Engineer: The target is a DUF2493 domain-containing protein from a marine sediment metagenome, and the sequence may be just one domain of it. The binder is an antibody Fv made of a VH and a VL.
Target sequence: MKVIVCGDRHWIGWAAIKRELERLPSDTVIIHGAAKGADTIAGVLGVRMGLEVRVYPAEWEQFGRAAGAIRNKWMLDARPNLVLAFHNDIRRSRGTANMIGIARKKGVEVKLFED
Starting VH and VL: VH: QVQLVQSGAEVKKPGSSVKVSCKASGYSIKGYAMHWVRQAPGQGLEWIGYILPVYSVTEYNQKFKDKATITADESTNTAYMELSSLRSEDTAVYYCARMDPNFDYWGQGTLVTVSS VL: DIQMTQSPSTLSASVGDRVTITCSASSSVKNLHWYQQKPGKAPKLLIYTNDKRYSGVPARFSGSGSGTEFTLTISSLQPDDFATYYCHQTYNLPPTFGQGTKVEVK

Predicted structure:
């Protein structure tokens, strides 16, 4: 099972992310975009849980303002089964809103979590 | 194809420090945890810590928190572990490893001998 | 820290024997792995996440167990299988290893 984790760059809710990751199959692959907050927490927890973690950093120097959206497309090209988004107000996050939007257009399930 | 190559054996005096290198080929270290594990002569395996270069995150076994410093250089695709204030009980083989369920790769080990 | 205790510490066996090694955790763990190590060499992963064989590992190796009790079984011991075996948990920090089980020629 391949799962994208995204969300707020200021997310500090480790327990919420840990709880959702613990519900996933033991052969789950965690995919994230190397952002601060939710992405970082998921990556650290994935390593602690012995899960494979795949990281898609945005190429800001090469693509400028589009780097985040391009990176989100690359993550979607990995054909994930699920997106877990951790954000209290996605209207204030272009990156998380973009990830959710393109995932839904491709028919990928999205679960949004708030504190 | 994936290979982890460590620096050579070291003989050190008590109180000194040593820096062990682990050069990866066949993948980029940026996105994956690099673990360090030690094995004293005739003894079992002991986890020291890891680095996740993409997050600039390290985690340490509390036993080694003041002993080991783990770093990485993404431009050379190399991880490092420095051991400080060496004592005779630090004599061991030190391994770097990528301990991923689908990609378990270990370096060849570096013997660090601490003797007066 | 979660203490991992292996039994037996040393096991004498002949080629063709069924070998069973147990690993007990001081508290419940979710991710238990088994490694094989030969003298002078790095460990090699055999079983990950309780019961899954790593790529290239022969079918004679199997893992079972959950919670606090785990077993590595070699159904018919081969000459290449004389080695030391370690269990390893990664669910709780710090990750810990068992003390090892040496399987040697009878």
């Amino acid at each position: 099972m391949k799962v994208i984790v995204c969300g707020d760059r200021h997310w500090i809710g480790w327990a919420a992310i840990k709880r959702e990751l613990e519900r996933l199959p033991s052969d789950t692959v965690i995919i994230h975009g190397a952002a601060k907050g939710a992405d970082t927490i998921a990556g650290v927890l994935g390593v602690r849980m012995g899960l494979e973690v795949r990281v898609y950093p945005a190429e800001w120097e090469q693509f400028g303002r589009a780097a985040g959206a391009i990176r989100n497309k690359w993550m979607l090209d990995a054909r994930p089964n699920l997106v877990l988004a951790f954000h209290n107000d996605i209207r204030r996050s272009r990156g998380t809103a973009n990830m959710i939007g393109i995932a839904r257009k491709k028919g990928v399930e999205v679960k949004l979590f708030e504190d | 194809q994936v290979q982890l190559v460590q620096s050579g054996a070291e003989v050190k005096k008590p109180g000194s420090s040593v820096k062990v290198s682990c050069k990866a080929s066949g993948y980029s270290i940026k996105g994956y945890a690099m673990h360090w594990v030690r094995q004293a002569p005739g003894q079992g395996l002991e986890w020291i810590g890891y680095i996740l270069p993409v997050y600039s995150v390290t985690e340490y076994n509390q036993k080694f928190k003041d002993k080991a410093t783990i770093t990485a250089d993404e431009s050379t695709n190399t991880a490092y572990m420095e051991l400080s204030s060496l004592r005779s009980e630090d004599t061991a083989v030190y391994y770097c490893a990528r301990m991923d369920p689908n990609f378990d790769y270990w370096g060849q080990g570096t013997l660090v001998t601490v003797s007066s | 820290d979660i203490q991992m205790t292996q039994s037996p510490s040393t096991l004498s066996a002949s080629v063709g024997d069924r070998v069973t090694i147990t690993c007990s955790a001081s508290s419940s763990v979710k991710n238990l792995h088994w490694y094989q190590q030969k003298p002078g060499k790095a460990p090699k992963l055999l079983i990950y996440t309780n019961d899954k064989r790593y790529s290239g590992v022969p079918a004679r190796f199997s893992g079972s167990g959950s919670g606090t009790e785990f077993t590595l079984t070699i159904s018919s011991l081969q000459p290449d299988d004389f080695a030391t075996y370690y269990c390893h948990q990664t669910y709780n920090l710090p990750p810990t290893f068992g003390q090892g089980t040496k399987v040697e020629v009878k």
Residues are numbered sequentially along each chain as shown. How does the starting design sit on the target?

Analyst: It has no reliable placement. The model can't settle on one way of docking the Fv, so no contact can be assigned to any side chain yet. The structures and the binding outcomes discussed here are computational predictions, not laboratory measurements. The starting design serves as the first running best, and each mutant is compared with whichever design holds that place at the time.

Engineer: The first substitution is in CDR-H2: isoleucine in place of VH Tyr50. What happens?

Analyst: It is disfavored by the calculation, so Tyr50 stays. The change swaps an aromatic ring with a hydroxyl for a smaller, purely aliphatic side chain. Neither version is placed with confidence, so the contacts can't explain the result.

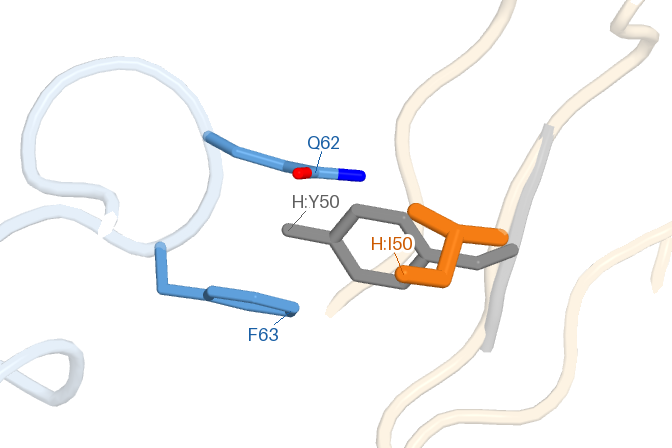
Isoleucine in place of VH Tyr50, with the old binder laid onto the new pose and target Gln62 and Phe63 drawn; the old side chain is gray, the new one orange and the target's residues blue. Throughout, dashed lines are the polar contacts of just the one model drawn; the text follows the consensus of the predictions, so the two can differ.

Engineer: Next is a triple mutant of the same starting design: arginine in place of VH Ala33 in CDR-H1, arginine in place of VL Lys52 in CDR-L2, and serine in place of VL Thr90 in CDR-L3.

Analyst: Predicted binding is reduced, and none of the three is kept. The VH change is the most drastic, turning a tiny nonpolar side chain into a long, charged one. The two VL changes are conservative: one positive charge for another, and one small hydroxyl side chain for another. It would be tempting to blame the arginine at position 33, but the three were made together and the docking is uncertain before and after, so the loss can't be assigned.

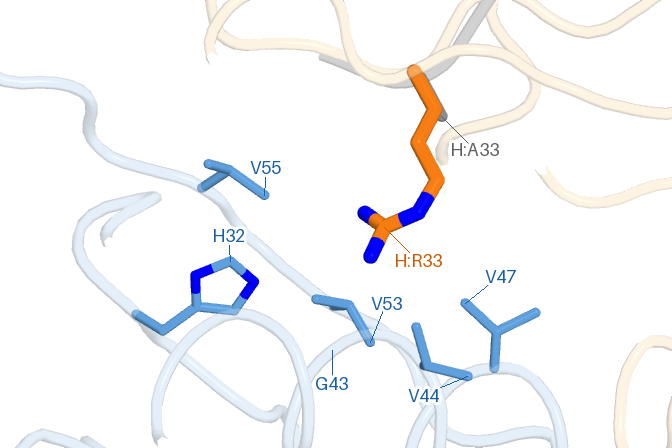
Arginine in place of VH Ala33, with the old binder laid onto the new pose; target His32, Gly43, Val44, Val47, Val53 and Val55 are drawn.

Engineer: Back to VH Tyr50, this time with histidine in its place.

Analyst: This mutant is predicted to impair binding, and tyrosine remains. Histidine is aromatic too, but smaller and more polar. Again there is no dependable placement on either side of the comparison, so the cause stays open. What can be said is that two quite different replacements at this position are both predicted to be losses.

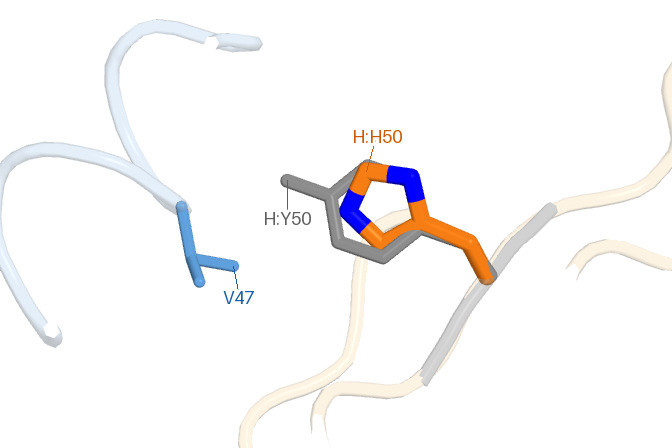
Histidine in place of VH Tyr50, with the old binder laid onto the new pose; target Val47 is drawn.

Engineer: Now CDR-H3: glutamine in place of VH Met99.

Analyst: The substitution is favored by the calculation and becomes part of the running best. With methionine the docking was unsettled. With glutamine, a contact can be read: its side chain hydrogen-bonds to the backbone of the target's Val47 and also lies against that residue, which sits in a target helix. A likely reason is that glutamine's amide hydrogen-bonds readily, while methionine's side chain hardly does.

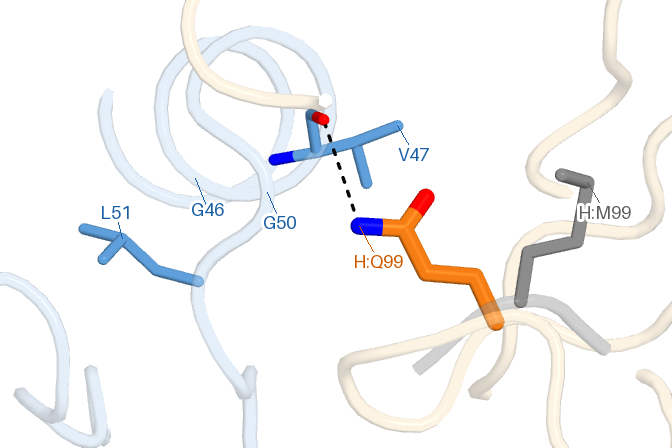
Glutamine in place of VH Met99, with target Gly46, Val47, Gly50 and Leu51 drawn.

Engineer: On that design, take CDR-L3: phenylalanine in place of VL Tyr91.

Analyst: Predicted binding is essentially unchanged, so the running best keeps tyrosine. Tyr91 only grazes the target's Arg48 and Met49, and phenylalanine does the same. The two differ by a single hydroxyl, which probably does little at so slight a contact.

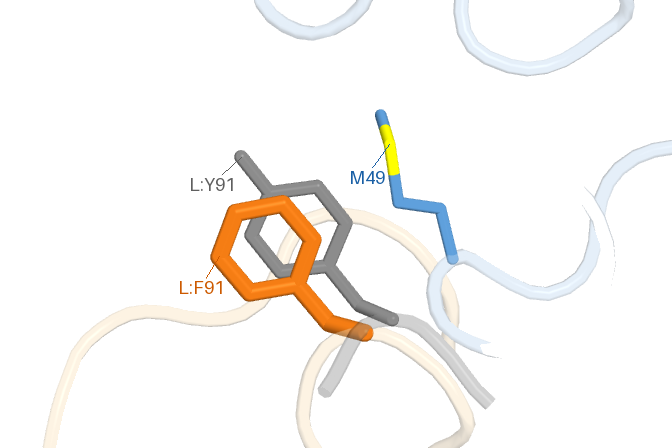
Phenylalanine in place of VL Tyr91, with target Met49 drawn.

Engineer: Another triple mutant, all in VH: serine in place of Ala33, tryptophan in place of Tyr50, and leucine in place of Pro101 in CDR-H3.

Analyst: It is strongly disfavored by the calculation, and all three are dropped. In the running best, Ala33 and Tyr50 both rest against the target's Val47, while Pro101 touches Leu51 and Glu52 in the target loop after that helix. In the mutant the docking is no longer dependable, so none of these contacts can be counted on. Perhaps the bulkier tryptophan fits poorly, but the three changes came together and the loss belongs to the set.

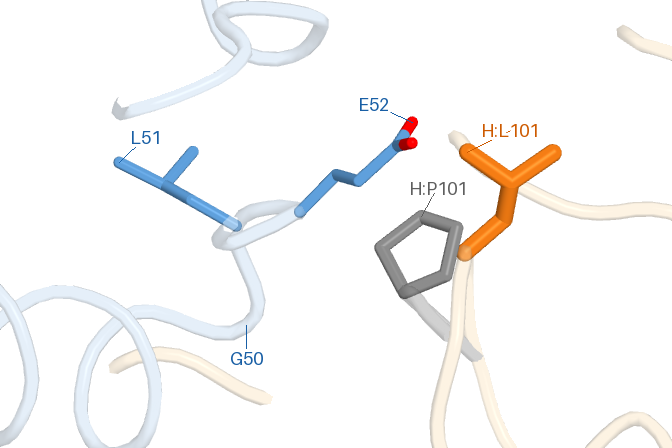
Leucine in place of VH Pro101, with the variant laid onto the earlier design's pose; target Gly50, Leu51 and Glu52 are drawn.

Engineer: And arginine alone in place of VH Tyr50?

Analyst: Predicted binding is greatly reduced, and tyrosine stays. This time a single change is responsible. Tyr50 lies against Val47, a nonpolar target residue, and with arginine the confident docking disappears. A positive charge is probably a poor partner for valine. Being nonpolar isn't enough either, though, since isoleucine also lost when tested on the starting design.

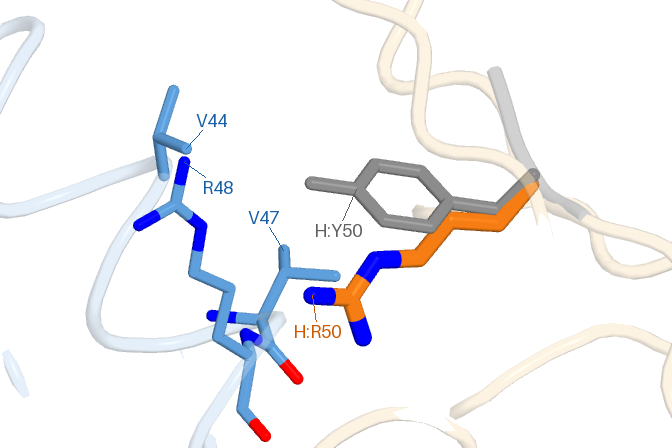
Arginine in place of VH Tyr50, with the variant laid onto the earlier design's pose; target Val44, Val47 and Arg48 are drawn.

Engineer: On the light chain, phenylalanine in place of VL Pro95, in CDR-L3.

Analyst: This mutant is predicted to improve binding, and Phe95 is carried forward. Pro95 had no lasting contact with the target, whereas phenylalanine lies against the target's Arg48. That is plausible chemistry, because aromatic rings often pair well with arginine's positive charge. Other contacts shift as well: VL Thr49 now meets Ser26 and VL Lys52 meets Asp27, while VH Pro101 lets go of Leu51 but keeps Glu52.

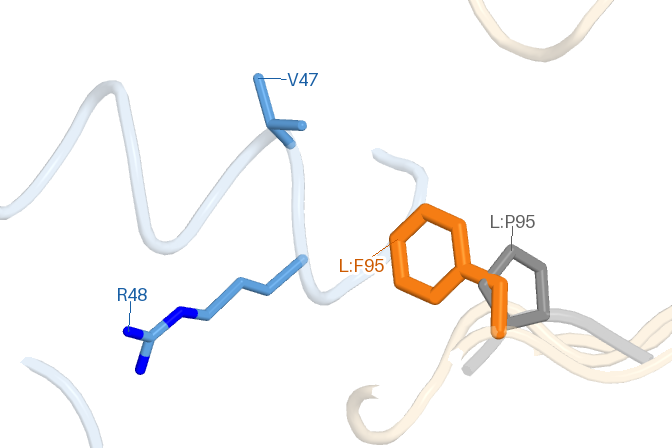
Phenylalanine in place of VL Pro95, with target Val47 and Arg48 drawn.

Engineer: Then CDR-H2 again: valine in place of VH Glu59.

Analyst: The calculation strongly disfavors it, so Glu59 is retained. Glu59 forms a salt bridge with the target's Arg48, its negative charge meeting a positive one. Valine has no charge to offer, and the mutant loses its confident docking altogether. Losing that charge pair is the likely reason.

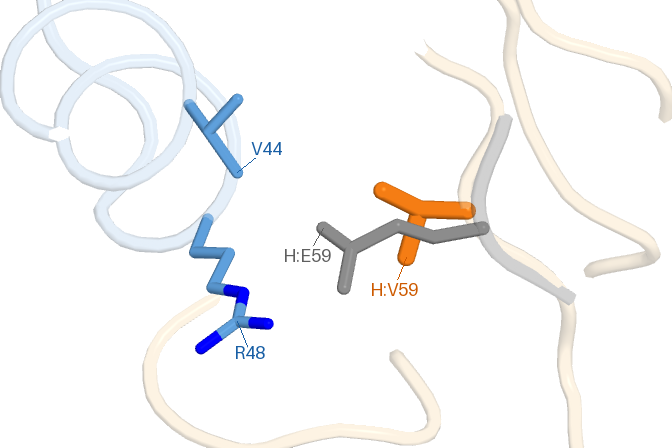
Valine in place of VH Glu59, with the variant laid onto the earlier design's pose; target Val44 and Arg48 are drawn.

Engineer: What about asparagine in place of VH Pro101?

Analyst: Predicted binding is improved, and Asn101 joins the running best. Oddly, its own contact weakens: proline rested against the target's Glu52, and asparagine merely brushes it. Meanwhile the nearby VH Gln99, which already bonds to Val47, gains a hydrogen bond from its side chain to the backbone of Leu51. That new bond may contribute, but the contacts don't settle why this change helps.

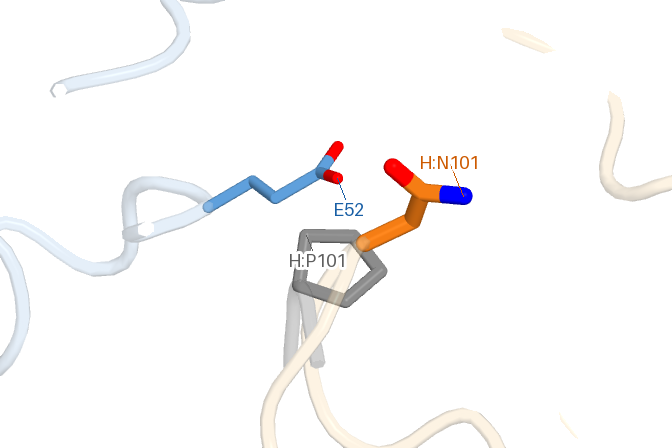
Asparagine in place of VH Pro101, with target Glu52 drawn.

Engineer: Isoleucine in place of VL Thr90, in CDR-L3?

Analyst: Predicted binding is about the same, so threonine stays. The hydrogen bond between the backbone of residue 90 and the backbone of the target's Gly50 survives, as it can when only the side chain changes. Isoleucine adds some contact with Gly50, but VH Gln99 loses its bond to Leu51. The gain and the loss may cancel out.

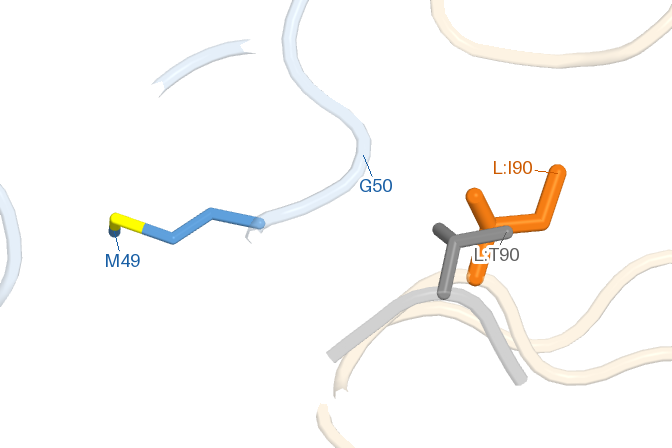
Isoleucine in place of VL Thr90, with target Met49 and Gly50 drawn.

Engineer: Return to VL position 95: aspartate in place of Phe95.

Analyst: Predicted binding is greatly reduced, and phenylalanine is kept. Phe95 lies against Arg48; with aspartate the docking is no longer trustworthy. This is instructive, because aspartate carries the charge opposite to arginine's and might look like a natural partner. Here an opposite charge apparently doesn't make up for the lost aromatic surface.

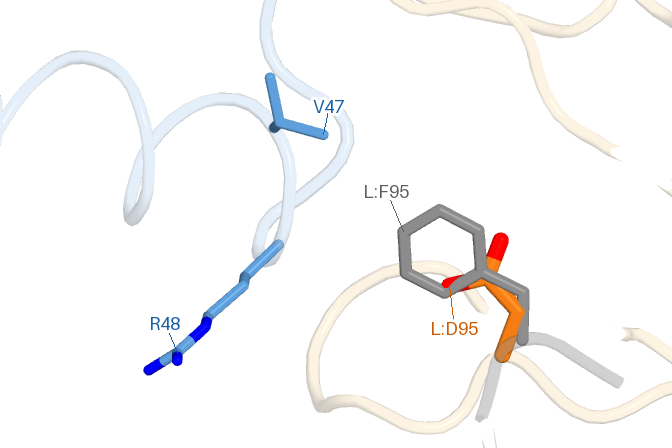
Aspartate in place of VL Phe95, with target Val47 and Arg48 drawn.

Engineer: In CDR-H2, phenylalanine in place of VH Tyr55.

Analyst: The change is favored by the calculation and is carried forward. Tyr55 hydrogen-bonds through its side chain to the target's His32 and to the backbone of Asp39, and it also lies against His32, Ala34 and Thr40. Phenylalanine gives up both hydrogen bonds but keeps all three of those contacts, and VH Leu52 newly meets Val47. The ring's contacts may therefore matter more than the hydroxyl's bonds.

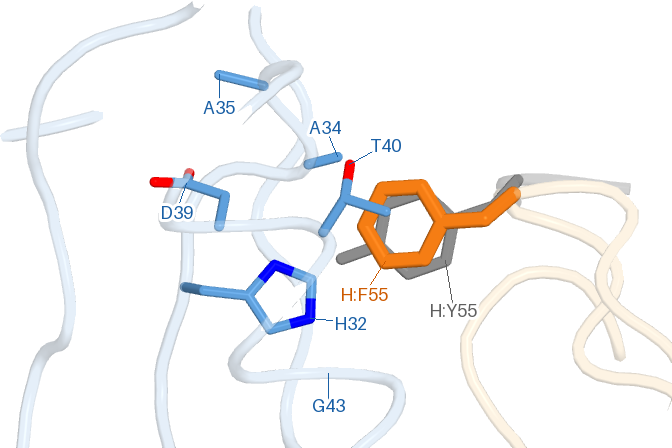
Phenylalanine in place of VH Tyr55, with target His32, Ala34, Ala35, Asp39, Thr40 and Gly43 drawn.

Engineer: Alanine in place of VL Leu93, in CDR-L3?

Analyst: It is predicted to impair binding severely, and leucine remains. Leu93 rests its side chain against the target's Arg48. Alanine loses that contact, though its backbone now hydrogen-bonds to the backbone of Arg48. The new bond evidently doesn't compensate, probably because alanine is too small to cover what leucine covered.

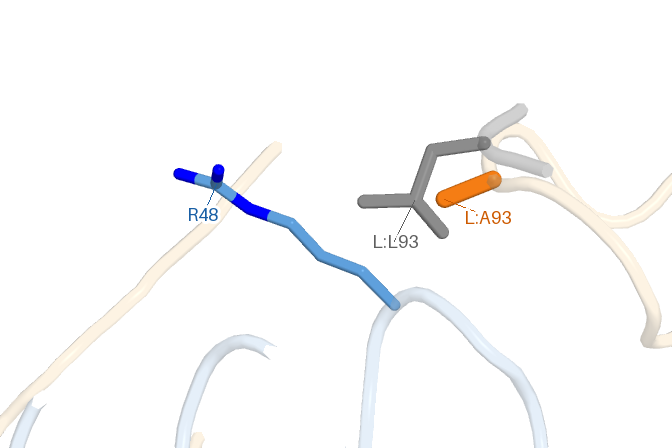
Alanine in place of VL Leu93, with target Arg48 drawn.

Engineer: Now a triple mutant: leucine in place of VH Val54 in CDR-H2, threonine in place of VH Asp100 in CDR-H3, and glutamine in place of VL Asn31 in CDR-L1.

Analyst: Predicted binding is improved, and all three enter the running best. Val54 only skimmed the target's Ala34 and Val55; the larger leucine makes fuller contact with both. Asp100 touched Glu52 and shared a backbone-to-backbone hydrogen bond with it, but also brought a second negative charge close to it. Threonine keeps the touch and removes the charge, at the cost of that bond. Asn31 hydrogen-bonded to the backbone of Met49 and Gly50; glutamine still does, and also reaches Ser26. VH Leu52 loses Val47. Easing the repulsion at Glu52 may help, but the gain can't be divided among the three.

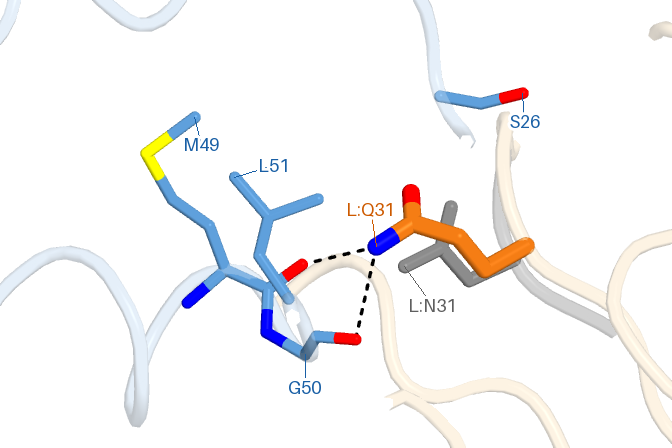
Glutamine in place of VL Asn31, with target Ser26, Met49, Gly50 and Leu51 drawn.

Engineer: So which design is best overall, and what does it carry?

Analyst: This latest one. It has Gln99, Asn101, Phe55, Leu54 and Thr100 in VH, and Phe95 and Gln31 in VL. Its docking is predicted with confidence, and its predicted binding is far better than the starting design's.
Final VH and VL: VH: QVQLVQSGAEVKKPGSSVKVSCKASGYSIKGYAMHWVRQAPGQGLEWIGYILPLFSVTEYNQKFKDKATITADESTNTAYMELSSLRSEDTAVYYCARQTNNFDYWGQGTLVTVSS VL: DIQMTQSPSTLSASVGDRVTITCSASSSVKQLHWYQQKPGKAPKLLIYTNDKRYSGVPARFSGSGSGTEFTLTISSLQPDDFATYYCHQTYNLPFTFGQGTKVEVK

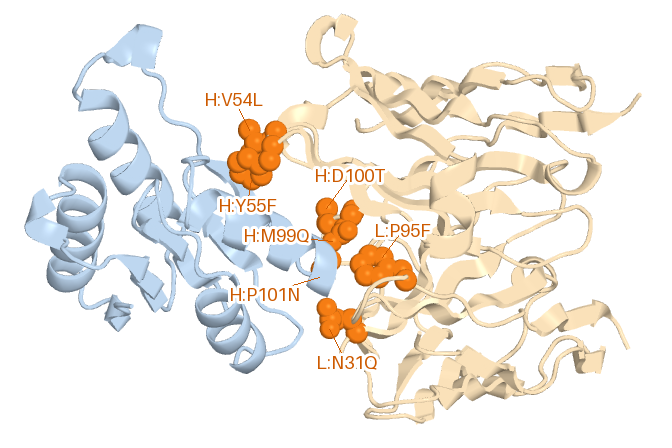
The whole final complex, with the target in pale blue, the binder in pale orange, and the side chains that differ from the start as orange spheres.

Engineer: What does this target want from a binder?

Analyst: The predictions favor treating the helix residues Val47 and Arg48 as the center of the interface. Against Val47, they favor tyrosine at VH 50: isoleucine, histidine and arginine each lose alone, and tryptophan loses in a group. Small, nonpolar Ala33 sits beside it, though its two replacements were tested only in groups. At VH 99, a side chain able to hydrogen-bond to the target's backbone is preferred to methionine.

Arg48 wants a negative charge from VH Glu59, plus leucine at VL 93 and an aromatic ring at VL 95. The type of partner depends on position, since aspartate is disfavored at 95. At VH 55, a plain aromatic ring against His32, Ala34 and Thr40 is favored over tyrosine.

Near Glu52, the predictions favor asparagine over proline at VH 101. Avoiding negative charge at VH 100 is sensible but less certain, as are leucine at VH 54 and glutamine at VL 31, because those three arrived together. VL 91 and 90 tolerate the single changes tried, so they look like poor places to seek large gains. Above all, the predictions warn against putting a positive charge at VH 50, removing the negative one at VH 59, or trimming VL 93.